Scientist: A cysteine, the only one in this site, sits in a loop just ahead of a strand that pairs with our minibinder. The target is a DUF4288 domain-containing protein from Stenotrophomonas: MWYCAHAIFHYRYEGQTSITVHENVYLIEAASPDDALLEAKRLASEYEQVGEDSCLEIGGVKAEYRFSGIRKLIAVQPDGDSATGKVCSGSEVTYSVFEVDSLQDVESLASGDSTAVVYRE

The binder starts as: SKERVAKMAINIVKKEGLFRLTLFVDGIEIEITVTRIGRNRFLAIIEYIRGGEVETETVYLNSYEELISFLRERQSLAPHKNIRLSLLQ

Predicted complex (target, then binder):
């Protein structure tokens, strides 16, 4: 069965004034949600840049790219009544739920513009 | 490891649009600045710095696969301790 794991990462360095966060989505094949979660954490650890092995710099200072956790794990629903449970073009693989205050914010979000949202899930 | 550095470089250019990879090889500082110039297109500017002299090379990369191969090739020039990855401000 397929799952989408939403992994949260953030940058950390001396003198930062804000924290950039990445939501990285991994597609995982696993036998159960528990197995998918373990694999998601294993994959996330491969993307970390932490400790003495970090060669990352931001603004000329040593930095880290830290795994912060799995925000959610979504089972990918197969399309139709196929016995194989195949994922096809048009399959919904994941989703996010936001709130905004106006229709103009909706238009801004839909056009790919920077938009302040409440990230519900 | 060099693989972790390459993975992070790809992650950075995808999400931030630019990274710099610095290698220190036999008294030469090699600075590679990669900028995403299209959805699947990259510009790499390579500066070879020795004793204040600078030589410059420009490479266009037309896929993430080409970028991955380019990074692996260039990282092979130096041990991991001599490789630095920068997110520019």
């Amino acid at each position: 069965m397929w799952y989408c794991a939403h992994a949260i990462f953030h940058y950390r360095y001396e003198g930062q004034t804000s924290i950039t966060v990445h939501e990285n989505v991994y597609l995982i094949e696993a036998a159960s949600p528990d197995d998918a979660l373990l694999e998601a954490k294993r994959l996330a650890s491969e993307y970390e840049q932490v400790g003495e092995d970090s060669c990352l710099e931001i603004g000329g200072v040593k930095a880290e790219y830290r795994f912060s956790g799995i925000r959610k794990l979504i089972a990918v629903q197969p399309d139709g009544d196929s016995a194989t449970g195949k994922v096809c073009s048009g399959s919904e693989v994941t989703y996010s739920v936001f709130e905004v205050d106006s229709l103009q914010d909706v238009e801004s979000l839909a056009s790919g513009d920077s938009t302040a949202v409440v990230y519900r899930e | 490891s060099k693989e972790r550095v390459a993975k992070m470089a790809i992650n950075i250019v995808k999400k931030e649009g630019l990274f710099r990879l610095t290698l220190f090889v036999d008294g030469i500082e090699i600075e590679i600045t990669v900028t995403r110039i299209g959805r699947n297109r990259f510009l790499a500017i390579i500066e070879y710095i020795r004793g204040g002299e600078v030589e410059t090379e420009t490479v266009y990369l037309n896929s993430y696969e080409e970028l991955i191969s380019f990074l692996r090739e260039r990282q092979s020039l130096a041990p991991h301790k001599n490789i630095r990855l920068s997110l520019l401000q």

How do they meet?

Colleague: The binder's first helix lies against target Y11, H22, E46, Y47 and Y65, while its fifth strand pairs with the backbone of target C55 and E57. All structures and binding changes here are computed predictions, with nothing measured at the bench.

Scientist: Take H80->Y. This binder loop histidine only grazes target D53.

Colleague: The score is essentially unchanged, so we keep the starting design. Tyrosine hydrogen-bonds to the D53 backbone, but binder R4 loses a backbone bond to target Q49, perhaps offsetting the gain.

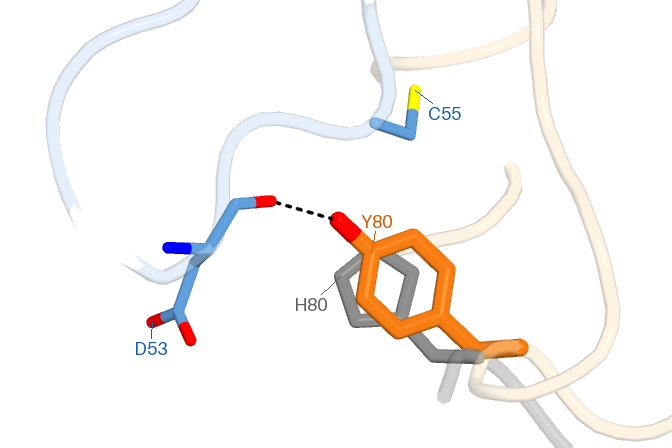
H80->Y beside target D53 and C55, with the old side chain gray, the new one orange and target residues blue. Only one of the repeated predictions is pictured each time, with dashes for its possible hydrogen bonds; only those that persist from model to model count as bonds in the text.

Scientist: What about N11->R? The binder's asparagine hydrogen-bonds to target Y65.

Colleague: That is predicted to bind worse, with no reliable placement on the target. Arginine may be too long for a spot that suits a short amide.

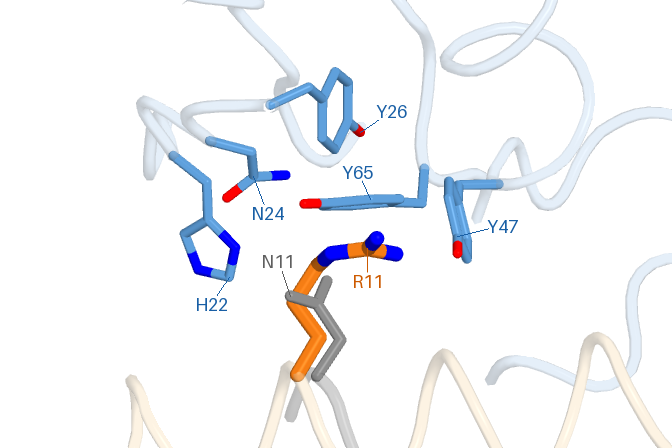
N11->R with target H22, N24, Y26, Y47 and Y65.

Scientist: And K7->R+N11->D+I12->T+E16->L, all in the first helix? K7 salt-bridges target E46 and rests on Y47, N11 bonds to target Y65, I12 brushes target Y11 and L56, and E16 bonds to target H22.

Colleague: This candidate is far inferior by the score, and its position is uncertain. Leucine cannot make that hydrogen bond, and aspartate adds charge near an acidic patch, but no single edit can be blamed.

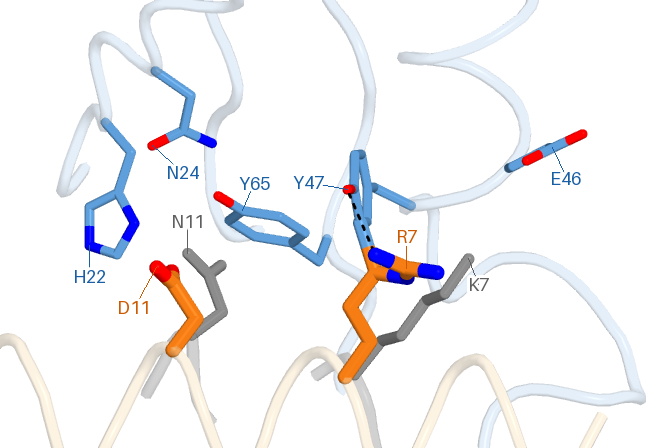
K7->R+N11->D with target H22, N24, E46, Y47 and Y65.

Scientist: Suppose that same partner of target H22 changes alone, as E16->Y.

Colleague: It is predicted to bind better and becomes the best design so far. Tyrosine keeps the hydrogen bond and also lays its ring against H22, which likely explains the gain. Binder K7 and N11 add packing on target E46 and Y47 respectively, though binder L85 loses touch with target L56.

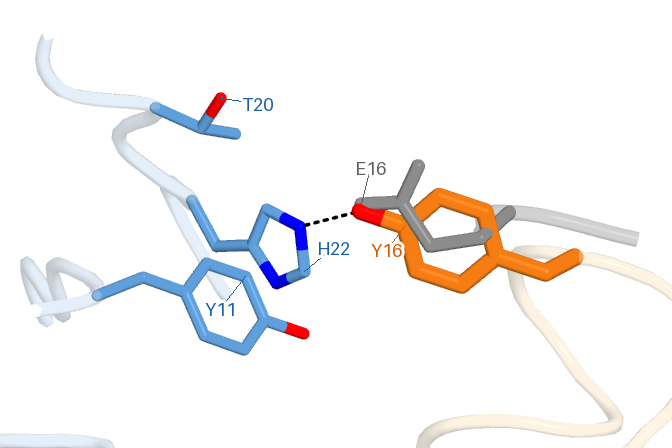
E16->Y with target Y11, T20 and H22.

Scientist: How about R4->K+Q75->M+H80->Y+L87->Q? Binder R4 bonds to the target's S45 backbone and leans on E46, while Q75 has no lasting contact. H80 now bonds to target D53 and packs against it and C55. L87 touches target Y11 and I58 and pairs with the E57 backbone.

Colleague: The set is superior by the score, and all four edits carry forward. Binder K4 keeps the arginine's contacts, M75 stays clear, and Y80 retains the packing and the bond to the D53 backbone. Q87 gives up I58 but adds a hydrogen bond to target Y11, and L85 regains target L56. The new bond may help, though this candidate cannot apportion credit.

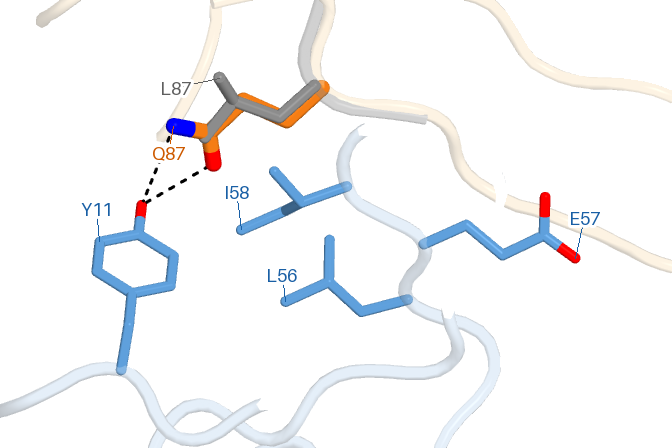
L87->Q with target Y11, L56, E57 and I58.

Scientist: What does M8->P do? The binder's methionine nestles among target Y11, Q49 and Y65.

Colleague: Predicted binding is much worse, with no trustworthy arrangement. Proline lacks methionine's reach and a backbone NH, so it probably both empties that space and distorts the helix.

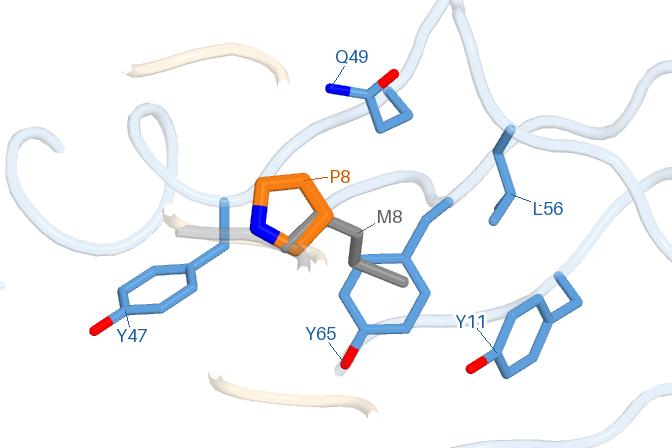
M8->P laid onto the earlier design's pose, with target Y11, Y47, Q49, L56 and Y65.

Scientist: Consider K4->N+K7->A+K15->L+Q87->D. The binder's K4 meets target S45 and E46, K7 meets E46 and Y47, and K15 lies on H22 while bonding to N24. Q87 engages target Y11 and the E57 backbone.

Colleague: By the score it is far inferior, and it finds no dependable fit. Removing three lysines and adding an aspartate plausibly suits this acidic site poorly, although the effects are entangled.

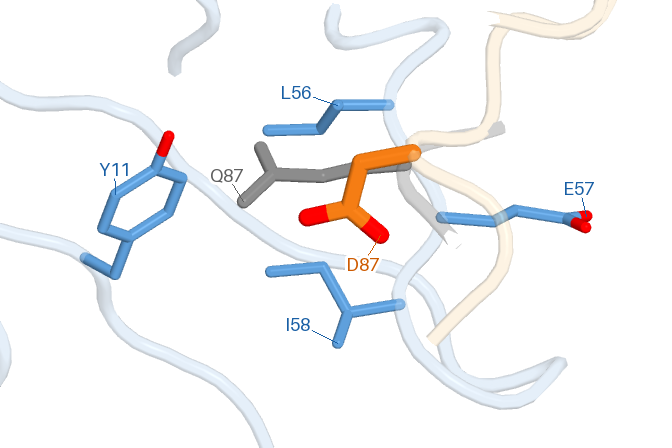
Q87->D laid onto the earlier design's pose, with target Y11, L56, E57 and I58.

Scientist: And M8->L+N11->Q+R84->S+L85->Y? Binder M8 sits among target Y11, Q49 and Y65, and N11 touches Y47 and Y65. On the strand, R84 salt-bridges target E57, while L85 pairs with C55 and E57 and packs against L56.

Colleague: It is predicted to bind far worse. The binder adopts a different pose in which none of the four new residues holds a contact. Disturbing helix and strand together may leave too little to anchor it.

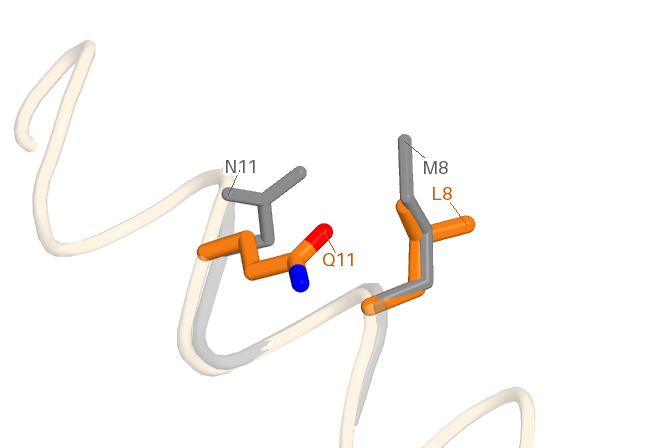
Close-up of M8->L+N11->Q, with the old binder laid onto the new pose.

Scientist: Take M8->L+Y80->I+R84->S+Q87->K. Binder M8 again starts against target Y11, Q49 and Y65, with Y80 on D53 and C55, R84 on E57, and Q87 on Y11 and the E57 backbone.

Colleague: The score falls a long way, and the pose shifts. L8 reaches target Q49, L56 and Y65 but misses Y11, while I80, S84 and K87 merely skim the surface. Losing several hydrogen bonds and the salt bridge together is a likely cause.

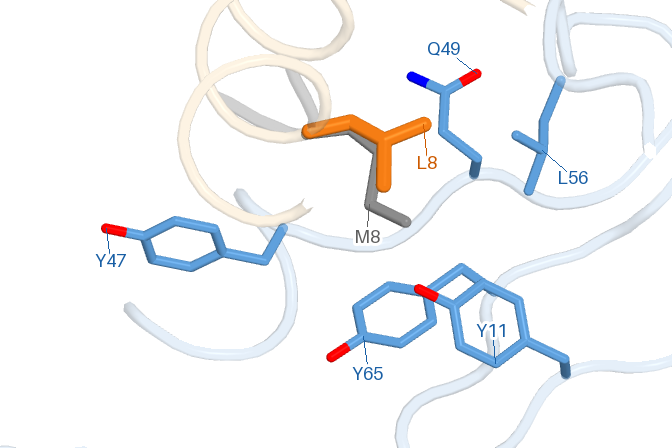
M8->L with target Y11, Y47, Q49, L56 and Y65.

Scientist: What of Y16->F+R84->K+L85->F+S86->I? Binder Y16 bonds to and rests on target H22, R84 salt-bridges E57, L85 lines C55 through E57, and S86 just brushes E57.

Colleague: Much worse binding is predicted, and the placement is unreliable. The missing hydroxyl at binder position 16 or the added bulk on the strand could each be responsible.

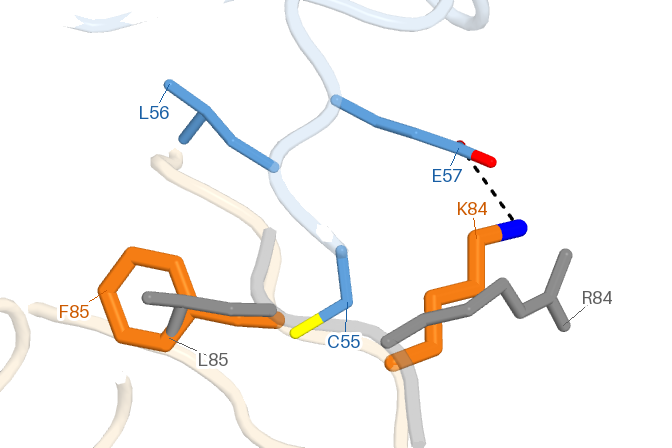
L85->F+R84->K with target C55, L56 and E57.

Scientist: How does K15->H fare? The binder's lysine lies across target H22 and hydrogen-bonds to N24.

Colleague: It is far inferior by the score, with no convincing docked position. Histidine is shorter, stiffer and mostly neutral, so it probably cannot serve both partners.

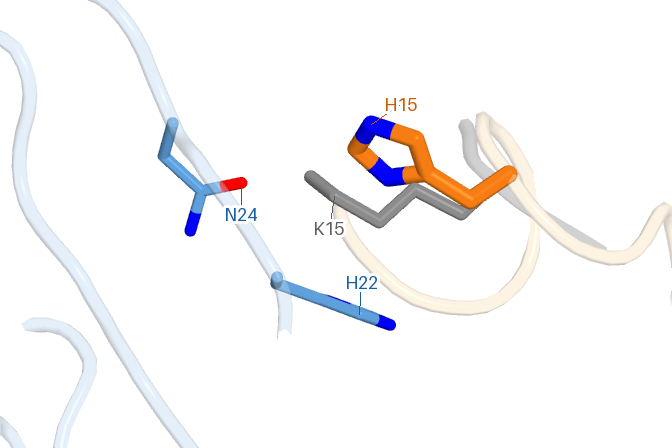
K15->H with target H22 and N24.

Scientist: And Y80->L? This binder tyrosine packs against target D53 and C55 and bonds to the D53 backbone.

Colleague: It is predicted to bind worse. Leucine keeps the packing but cannot donate that bond, and a new backbone bond from binder K4 to target Q49 apparently fails to compensate.

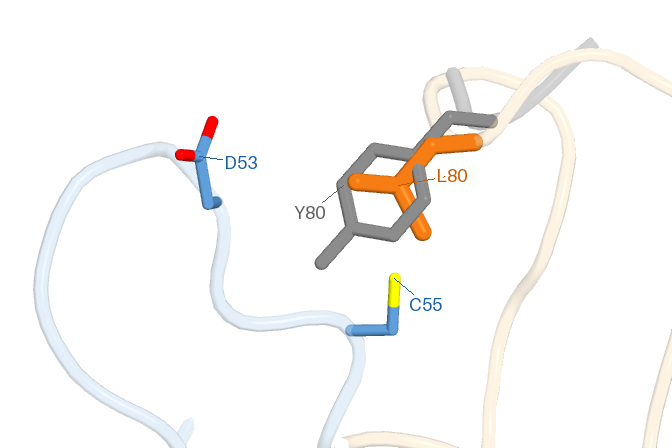
Y80->L with target D53 and C55.

Scientist: Suppose we go back with Q87->L. The binder's glutamine bonds to and packs on target Y11, besides pairing with E57.

Colleague: The reversal is inferior by the score. Packing on Y11 and backbone pairing survive, while the bond to Y11 disappears. That isolates glutamine as a contributor to the earlier four-edit gain, likely through its amide.

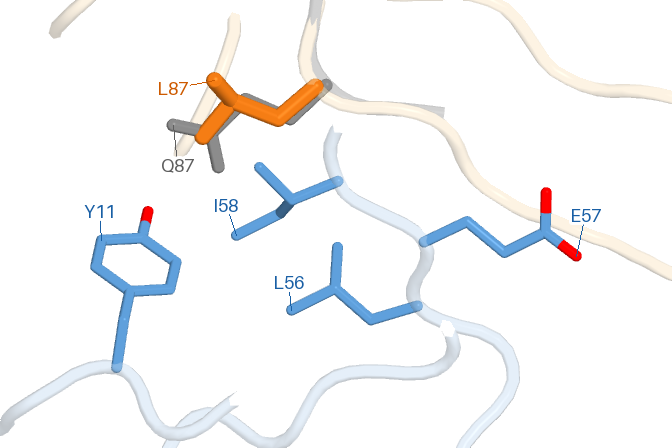
Q87->L with target Y11, L56, E57 and I58.

Scientist: What about L18->R, on the binder's first strand? The leucine has no regular partner on the target.

Colleague: Predicted binding stays about level, and the edit is not kept. Arginine finds no partner either, presumably because this position lies outside the interface.

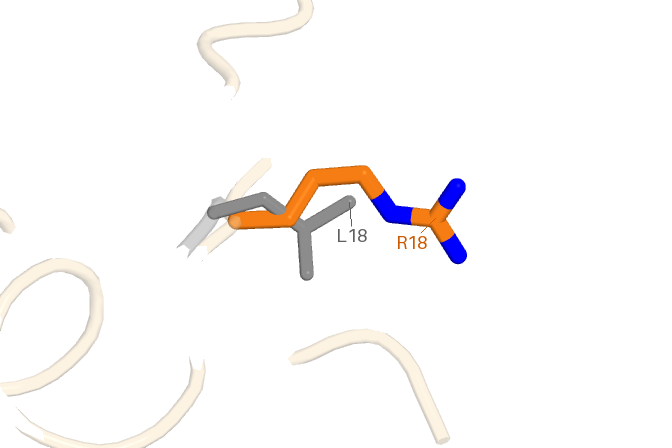
Close-up of L18->R, with no target residue near enough to draw.

Scientist: And R84->H, at the binder's salt bridge to target E57?

Colleague: That candidate is predicted to bind far worse. The pose changes, and histidine makes no lasting contact. Arginine's reach and charge may help hold the strands in register.

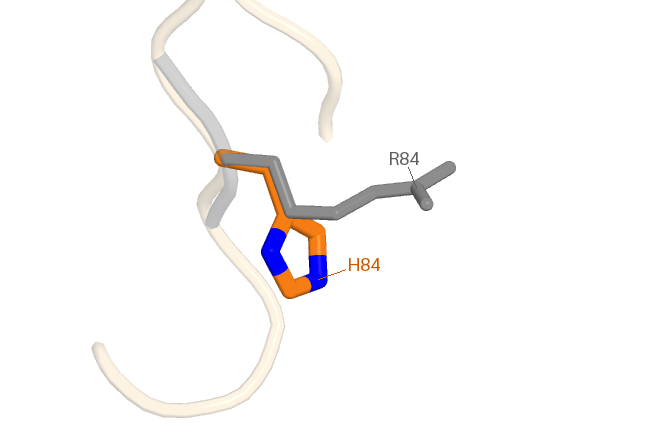
Close-up of R84->H, with the old binder laid onto the new pose.

Scientist: Consider Y80->F+I83->F+L85->M+Q87->L. Binder Y80 holds target D53 and C55, I83 grazes C55, L85 lines C55 through E57, and Q87 engages Y11 and E57.

Colleague: It comes out far inferior by the score. Strand pairing persists and packing grows: F83 meets target C55, M85 adds Q49 and C55, and L87 adds I58. But the hydrogen bonds to target D53 and Y11 vanish, suggesting that extra hydrophobic contact does not replace them.

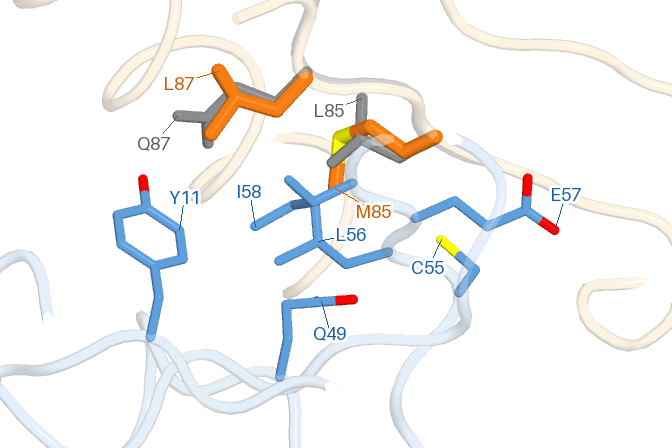
Q87->L+L85->M with target Y11, Q49, C55, L56, E57 and I58.

Scientist: What does S86->V do? The binder's serine makes only glancing contact with target E57.

Colleague: It is predicted to bind better, making it the best design so far. Valine packs against E57, and binder Q87 now reaches target I58. Beta-branched side chains favor strands, so valine may also steady the pairing.

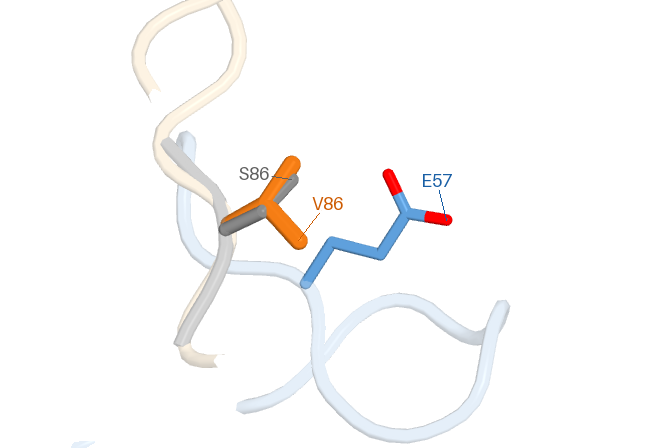
S86->V with target E57.

Scientist: And Y80->F alone? The binder's tyrosine still packs on target D53 and C55 and bonds to the D53 backbone.

Colleague: Phenylalanine is inferior by the score. The ring packs as before, but the bond is gone. Only the hydroxyl differs, so a hydrogen-bond donor seems to matter here, consistent with histidine matching tyrosine earlier.

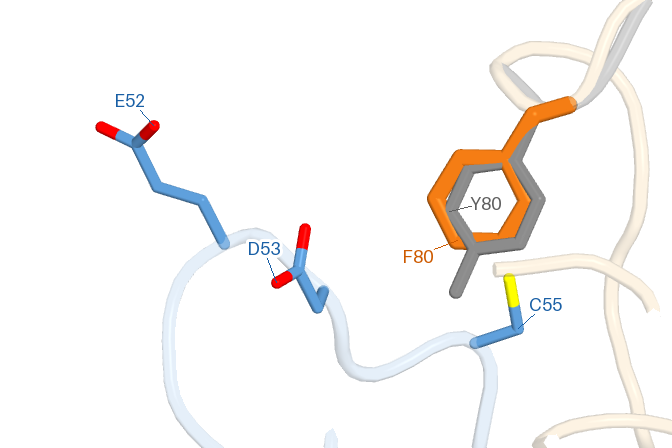
Y80->F with target E52, D53 and C55.

Scientist: How about Y16->N? That binder tyrosine both bonds to and packs against target H22.

Colleague: The prediction is for much worse binding, without a credible pose. Asparagine can hydrogen-bond, but it is shorter than both tyrosine and the original glutamate, and may simply not reach.

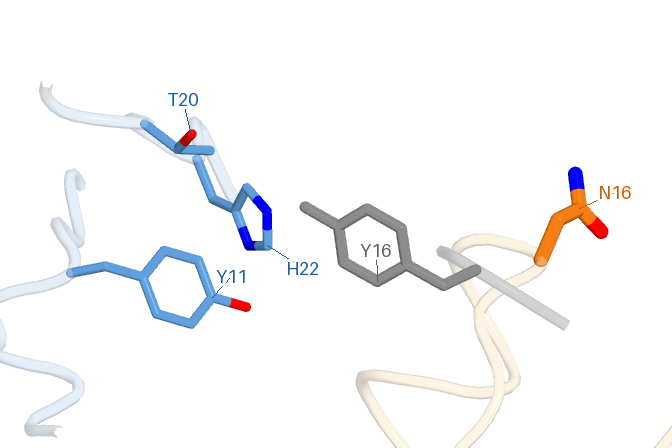
Y16->N laid onto the earlier design's pose, with target Y11, T20 and H22.

Scientist: Which design is best overall?

Colleague: The one carrying R4->K+E16->Y+Q75->M+H80->Y+S86->V+L87->Q. It is predicted to bind far better than the start, through a confidently modelled interface: SKEKVAKMAINIVKKYGLFRLTLFVDGIEIEITVTRIGRNRFLAIIEYIRGGEVETETVYLNSYEELISFLRERMSLAPYKNIRLVQLQ

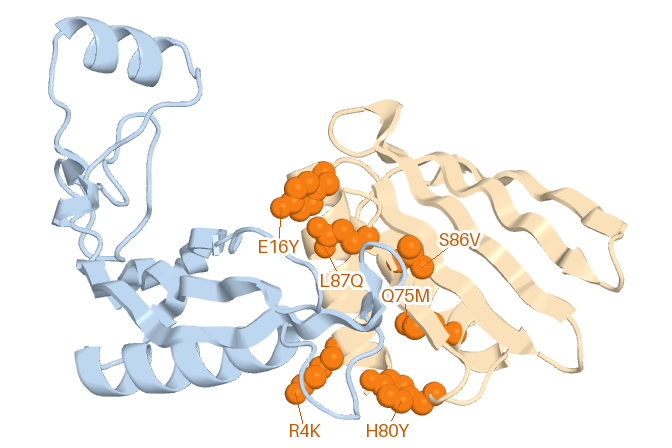
The final complex, with the target pale blue, the binder pale orange and side chains that differ from the start as orange spheres.

Scientist: So what does this target want from a binder?

Colleague: On the binder's helix, the predictions favor methionine at 8 among target Y11, Q49 and Y65, a short amide at 11 for Y65, lysine at 15 for H22 and N24, and tyrosine at 16 for H22. Lysines at 4 and 7 suit target E46, though neither is tested alone.

In the binder's loop, they favor a ring at 80 that can donate a bond to the target's D53 backbone. Along the strand, they favor L85 pairing with target C55 and E57, valine at 86 against E57, and glutamine at 87 for target Y11. Arginine at 84 seems worth keeping, although its salt bridge is not a clear contact in the final model.

They disfavor proline within the helix, shorter side chains at 15 or 16, arginine at 11, and trading the hydrogen bonds at 80 and 87 for purely hydrophobic contact.